The target was a regulator of ribonuclease activity B domain-containing protein from Xanthomonadaceae: MNSLEDIRALFADLREQTDWNVDGPLTWGYYFTDTSRERLKPLADHLAANGYRFVELYATEDNKRYFLHMERIERLRPETLFNRNQQMEALAAEFGVETFDGIDVEGPPG

The starting binder was a nanobody, numbered sequentially along its chain: QVQLVESGGGLVQAGGSLRLSCAASGFTVRHRRMHWYRQAPGKEREWVAAIIQPGGETHYADSVKGRFTISRDNAKNTVYLQMNSLKPEDTAVYYCNVRLVSRDLRLDDYWGQGTQVTVSS

In silico complex, binder last:
């Protein structure tokens, strides 16, 4: 689990290395992984019903592992992202999904 | 581990065309903002084009609009830059770039080795 310090460092990187309004809405991505596509689908449906956008559910080249990519455009601060990551870990456990794999971030669309 | 490998550069006459390829490994290009940059001798690296997630929206520097097209092939995990109506001012090393959040939550730029494009007048 990433620390609040790690998350603060990410925000500092975003301010230094991008021209994005880091204090405003960004596109935050959330990744989950499991060997079972069937366990990932209900989690994807739950998140989609709760304001997240489904991006993709895809297999590794050997078809032995699947990744779920969900995203949401929102304003986050280091503290709120830290809490969000804890919520995502808890949600994965609730659905029996093996791993909340991590996050990503992109600038706002257009 | 993340790798980007550019290819397709070469020597071409003004008005000609080239297609550059960027083969990616260690991540999936489909869901990333992928970029092409170029650097001419003695100049700063400049942004050329981007293709963004997941709708594949494209953006271009003014100097290349209408002549260059960025695209991707998700099955091959590869991004392309089709360059038409090439001019001597397009002469540069062309780089593929992705910016990813590492597992340590650092925002890292990944670059390929570059491919040389030379446009003769």
């Amino acid at each position: 689990m990433n620390s609040l310090e790690d998350i603060r460092a990410l925000f500092a990187d975003l301010r230094e290395q991008t021209d994005w309004n880091v204090d405003g809405p960004l596109t935050w991505g959330y990744y989950f992984t499991d060997t079972s596509r069937e366990r990932l689908k209900p989690l994807a449906d739950h998140l989609a019903a709760n304001g997240y956008r489904f991006v993709e559910l895809y297999a590794t080249e050997d078809n032995k592992r699947y990744f779920l990519h969900m995203e949401r455009i929102e304003r986050l601060r280091p503290e709120t992202l830290f809490n969000r990551n804890q919520q995502m870990e808890a949600l994965a456990a609730e659905f029996g999904v093996e791993t909340f794999d991590g996050i990503d971030v992109e600038g706002p669309p257009g | 581990q993340v790798q980007l490998v550019e290819s397709g550069g070469g020597l071409v006459q003004a008005g000609g065309s080239l297609r550059l390829s960027c083969a990616a490994s260690g991540f999936t290009v489909r869901h990333r903002r992928m970029h092409w940059y170029r650097q001419a001798p003695g100049k700063e690296r400049e942004w050329v084009a981007a293709i963004i997630q997941p709708g594949g929206e494209t953006h271009y520097a003014d100097s290349v609009k209408g002549r260059f097209t960025i695209s991707r092939d998700n099955a091959k995990n590869t991004v392309y830059l089709q360059m038409n109506s090439l001019k001597p001012e397009d002469t540069a090393v062309y780089y593929c770039n992705v910016r990813l959040v590492s597992r340590d939550l650092r925002l890292d730029d990944y670059w390929g080795q570059g491919t040389q494009v030379t446009v003769s007048s």

The site combined a target helix (D6 to Q17), strands bearing V55, E56, D104 and E106, and nearby loops. The binder's CDR1 met acidic residues on the strands, CDR2 touched target V55, and CDR3 lay along the helix. All structures and binding effects here are computed estimates that experiments would have to confirm. Substitutions always refer to the binder.

The first step combined Q53N in CDR2 with L107I in CDR3, and predicted affinity was lower than that of the starting design. Position 53 lost only a marginal contact. I107 still packed against the helix but lacked leucine's backbone hydrogen bond to target D13, and binder R106 lost its salt bridge to D13. Loosening that attachment may explain the result.

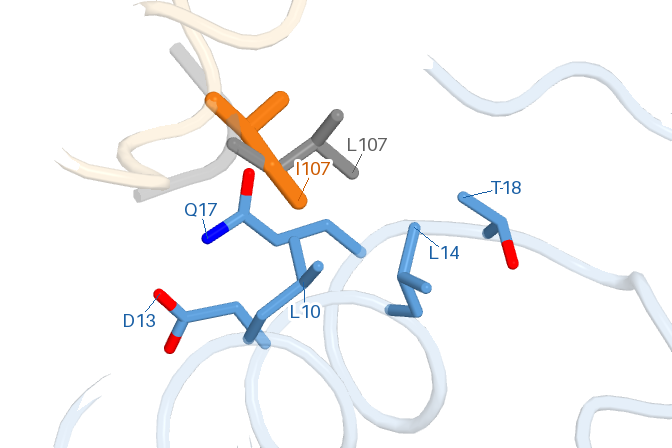
L107I near target L10, D13 and L14, with the old side chain gray, the new one orange and target residues blue. Dashes in these pictures mark polar contacts in a single prediction; the description keeps to bonds found in a majority of the models.

Introducing L100W and V101K into CDR3 was predicted to weaken binding greatly. No reliable pose emerged. Binder V101 had packed against target L10 and D104, so a long, charged lysine plausibly fitted poorly, although the bulky tryptophan could also have contributed.

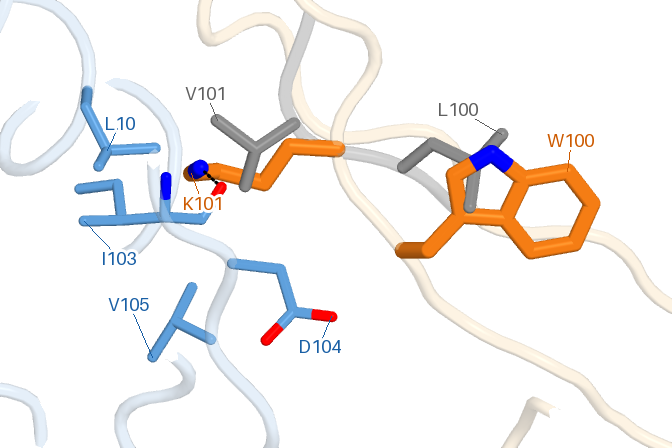
V101K and L100W near target L10, I103 and D104.

Next came H31R and R33Y in CDR1, a pair predicted to bind more tightly than the running best. H31 had touched target V55 and hydrogen-bonded to E56; arginine kept V55, reached H69 and formed a salt bridge with E71. Y33 traded a salt bridge to target E106 for packing on E106 and P109. Arginine's reach and tyrosine's flat ring may both have helped, and both were carried forward.

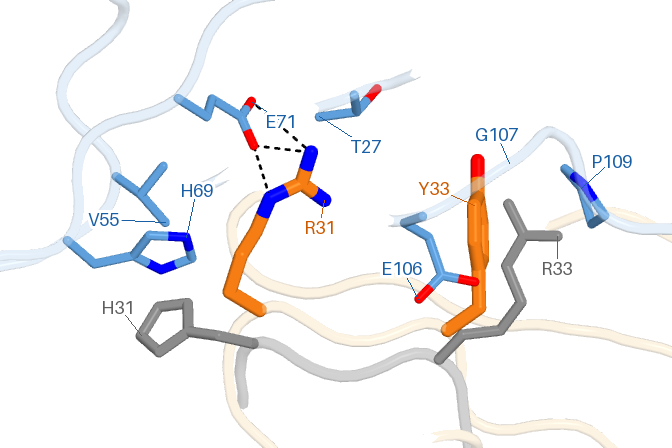
H31R and R33Y near target V55, H69, E71, E106 and P109.

Between the running best and its R31Y variant, the better predicted binder was the running best. Tyrosine packed on target E56 and Y58 but could not supply the salt bridge to E71. New hydrogen bonds from binder Y33 and H35 apparently did not compensate for this and for their lost packing on target P109.

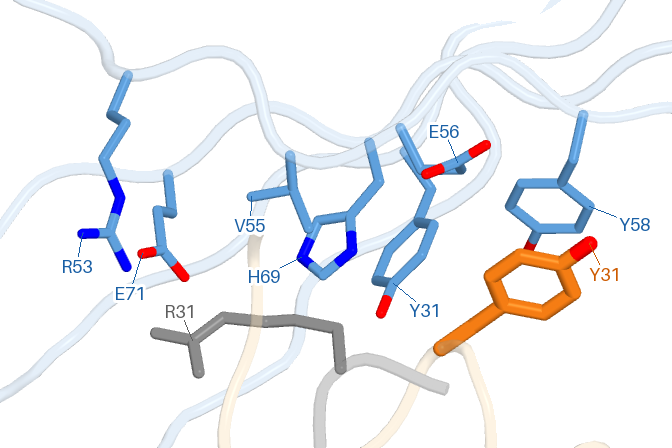
R31Y near target V55, E56, Y58 and E71.

Together, D104S and L105R in CDR3 sharply reduced predicted affinity. The complex could not be placed with confidence. Binder D104 had hardly engaged the target, whereas L105 had packed on target N2, D6, I7 and I103. Putting a charge into that partly hydrophobic patch seemed the likelier problem.

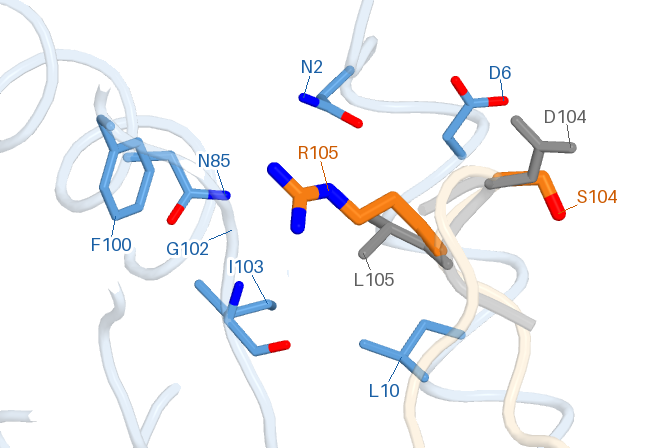
L105R and D104S near target N2, D6, L10 and I103.

The R106I variant showed reduced binding in the prediction. Arginine had formed a salt bridge with target D13, while isoleucine found no lasting partner. The pose shifted, giving up contacts with target H69 and P109 and gaining others. The charge pair probably helped hold CDR3 against the helix.

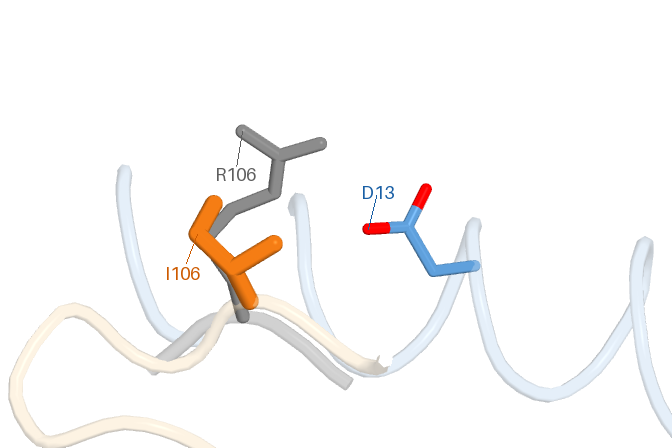
R106I beside target D13.

With R31T and V101P, computed affinity was far below that of the running best. The binder adopted a different pose: T31 met target V105 instead of V55, H69 and E71, and P101 met E106 instead of L10 and D104. Threonine lacks arginine's charge and proline constrains the backbone, so either could have unsettled the original arrangement.

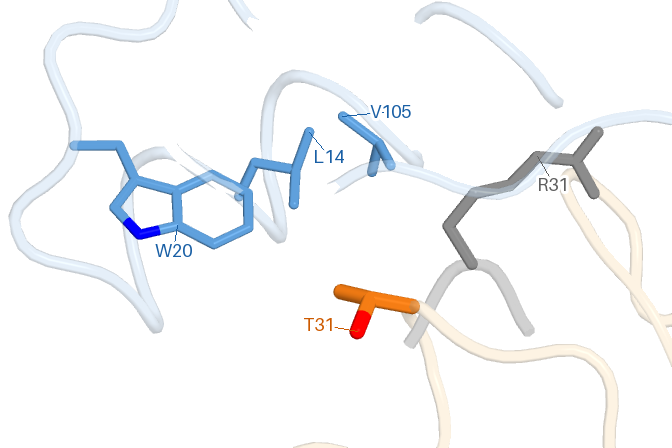
R31T near target L14, W20 and V105, with the old binder laid onto the variant's pose.

Pairing P54A with R106I was expected to weaken binding substantially. The salt bridge to target D13 again disappeared and the pose shifted. A54 kept proline's contact with target V55 and added E56, yet the pair fared worse than R106I alone. The contacts did not explain the difference; proline's rigidity may have supported CDR2.

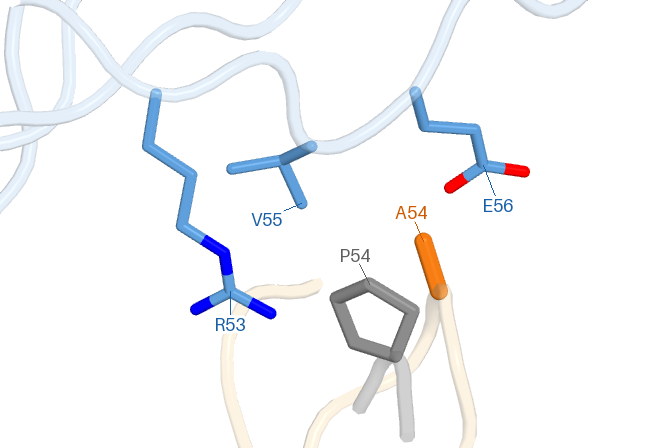
P54A near target R53, V55 and E56.

The next step brought R32K, I52T and Q53I, with a predicted gain over the running best. K32 kept arginine's salt bridge to target D104 but not the one to E106, and T52 only brushed P109. Unlike glutamine, I53 packed on target V55, a natural hydrophobic pairing. Binder R31 now formed a salt bridge with target E56, and R99 packed on W20. No substitution could be credited alone, and all three were kept.

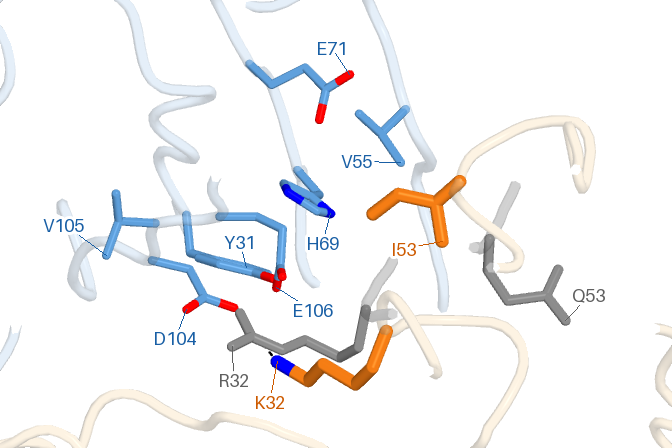
R32K and Q53I near target V55, D104 and E106.

Of the running best and a variant carrying D104H and R106M, the running best was by far the stronger predicted binder. Position 104 remained peripheral. Methionine lost arginine's packing on target A9 and its salt bridge with D13, and binder L107 lost its backbone hydrogen bond to D13. As with isoleucine, a neutral residue at 106 seemed to loosen the hold on the helix.

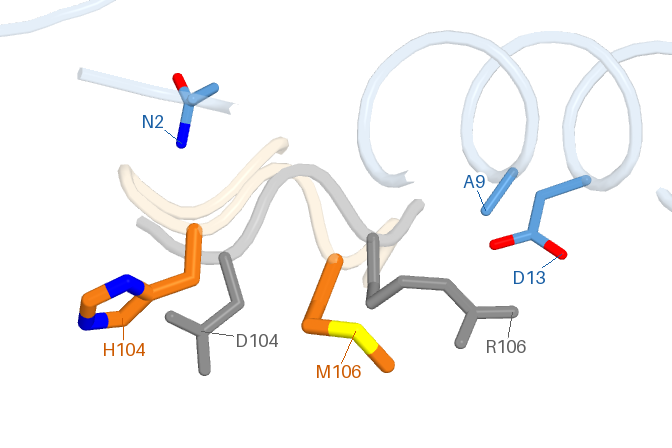
R106M and D104H near target N2, A9 and D13.

R31K lowered the modelled affinity. Lysine preserved the packing on target Y58 but lost the salt bridge to E56, and binder H35 lost a hydrogen bond to target E106. Positive charge alone apparently did not suffice here: arginine's longer reach and broad guanidinium group may have been needed.

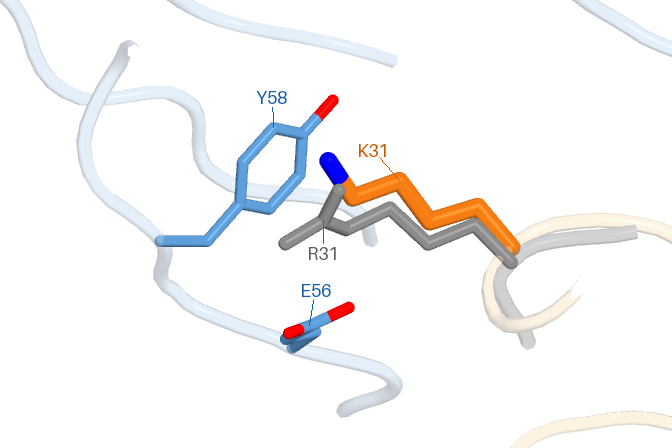
R31K beside target E56 and Y58.

The D109V variant, altered in CDR3, showed improved predicted binding. Aspartate had only grazed target Q17, whereas valine packed against it. Removing a negative charge near an acidic target may also have helped. Although binder L107 no longer packed on Q17 and H35 lost its hydrogen bond to target E106, this became the running best.

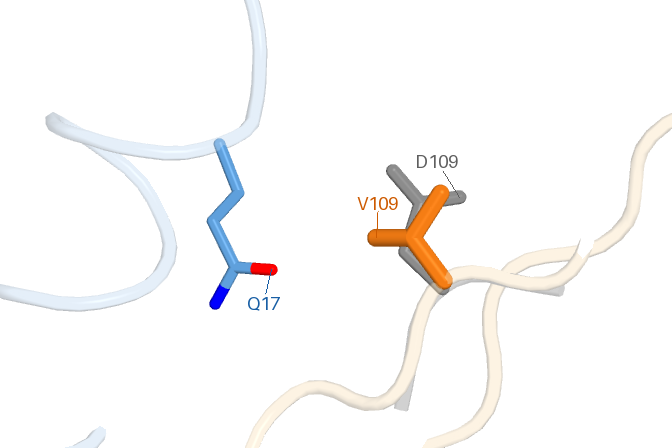
D109V beside target Q17.

For L107Q, predicted affinity was much lower than that of the running best. Leucine had packed on target D13 and L14 while its backbone hydrogen-bonded to D13 and Q17. Glutamine ended up in another pose, scarcely touching target V55 and E56. The hydrophobic side chain had probably helped seat that backbone against the helix.

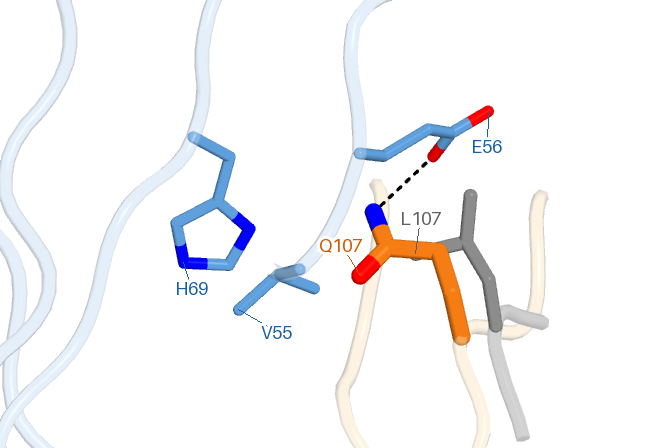
L107Q near target V55, E56 and H69, with the old binder laid onto the variant's pose.

Introducing R31E, L107R and V109G together was predicted to weaken binding severely. There was no dependable pose to inspect. Glutamate would bring a like charge toward target E56, arginine would replace the leucine on L14, and glycine would remove the side chain on Q17. Their separate effects were unknown.

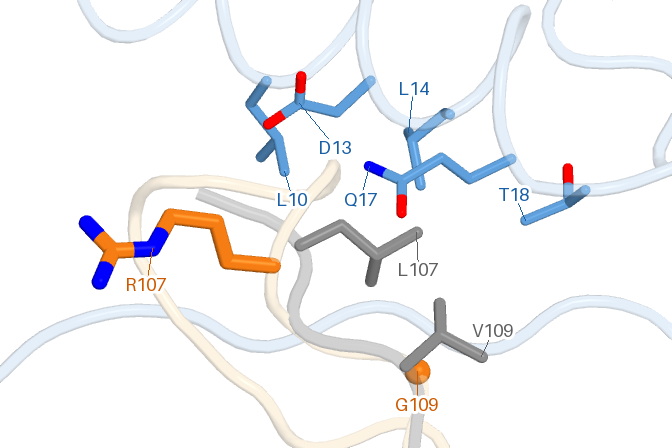
L107R and V109G near target D13, L14 and Q17, with the variant laid onto the earlier design's pose.

R99Q, in CDR3, was probably looser than the running best, by the prediction. Both side chains packed on target W20, but binder V101 lost its contact with target L10, while Y33 and H35 gained hydrogen bonds. These changes gave no clear explanation, though arginine's charge may suit both the tryptophan ring and the acidic surroundings.

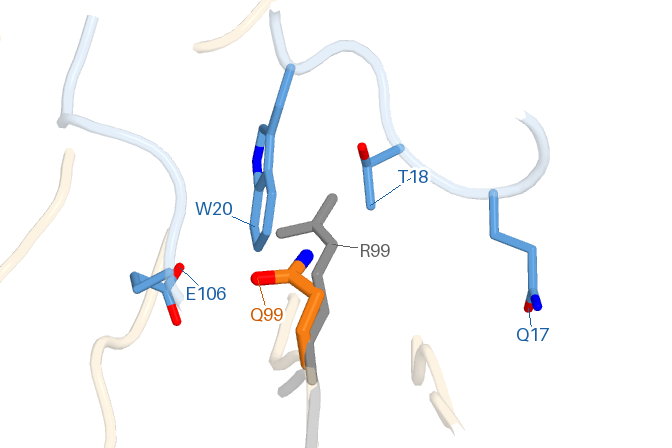
R99Q near target Q17, W20 and E106.

Comparing a variant bearing Y33K, P54G and R99K with the running best, the prediction favored the running best. K33 still packed on target E106, and K99 kept W20 and added T18. Glycine, however, lost proline's contact with target V55, and framework residue W47 lost target P109. Less packing and a more flexible CDR2 were plausible causes.

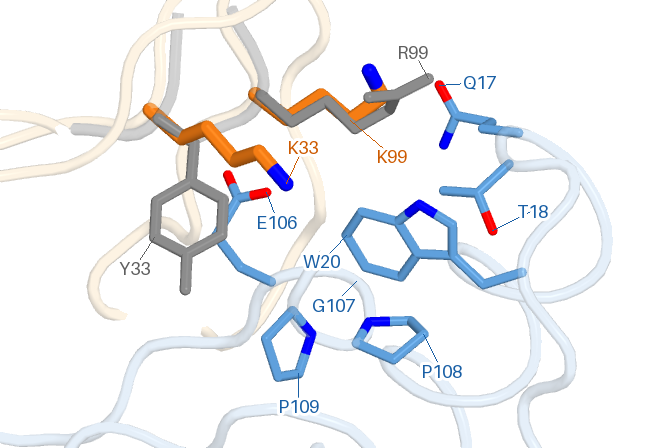
Y33K and R99K near target T18, W20 and E106.

K32Y reduced predicted affinity. Lysine had formed a salt bridge with target D104, which tyrosine hardly reached. Binder H35 and R99 gained polar contacts with target E106, but these apparently did not replace the lost charge pair.

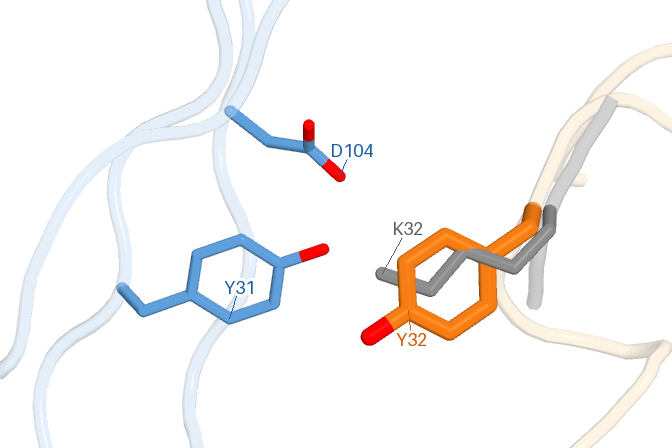
K32Y near target Y31 and D104.

The best design overall carried H31R, R32K, R33Y, I52T, Q53I and D109V. It had a confidently modelled interface and was predicted to bind far better than the start: QVQLVESGGGLVQAGGSLRLSCAASGFTVRRKYMHWYRQAPGKEREWVAAITIPGGETHYADSVKGRFTISRDNAKNTVYLQMNSLKPEDTAVYYCNVRLVSRDLRLDVYWGQGTQVTVSS

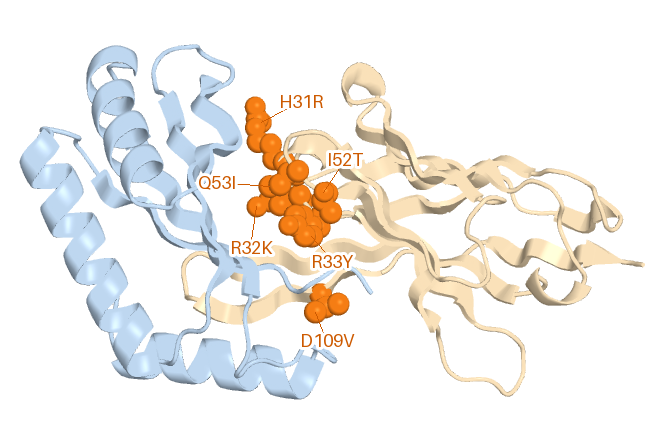
The final complex, with the target pale blue, the binder pale orange and side chains that differ from the start as orange spheres.

For this target, the predictions favored positive side chains facing its acidic residues: binder R30 and R31 at target E56, a basic residue at 32 facing target D104, and R106 at target D13. Arginine did better than lysine or tyrosine at 31, and better than glutamine at 99, beside target W20.

Among these charges, they favored hydrophobic packing: binder V101 on target L10, L105 on I7 and I103, L107 on L14 with its backbone bonded to the helix, and V109 on Q17. Binder I53 and P54 covered target V55, while Y33 lay on E106, although most of these positions were never varied alone. The changes to avoid, by these predictions, were removing the charge at 31, 32, 99 or 106, making 107 polar and, on less direct evidence, putting charges at 101 or 105 or replacing the proline at 54.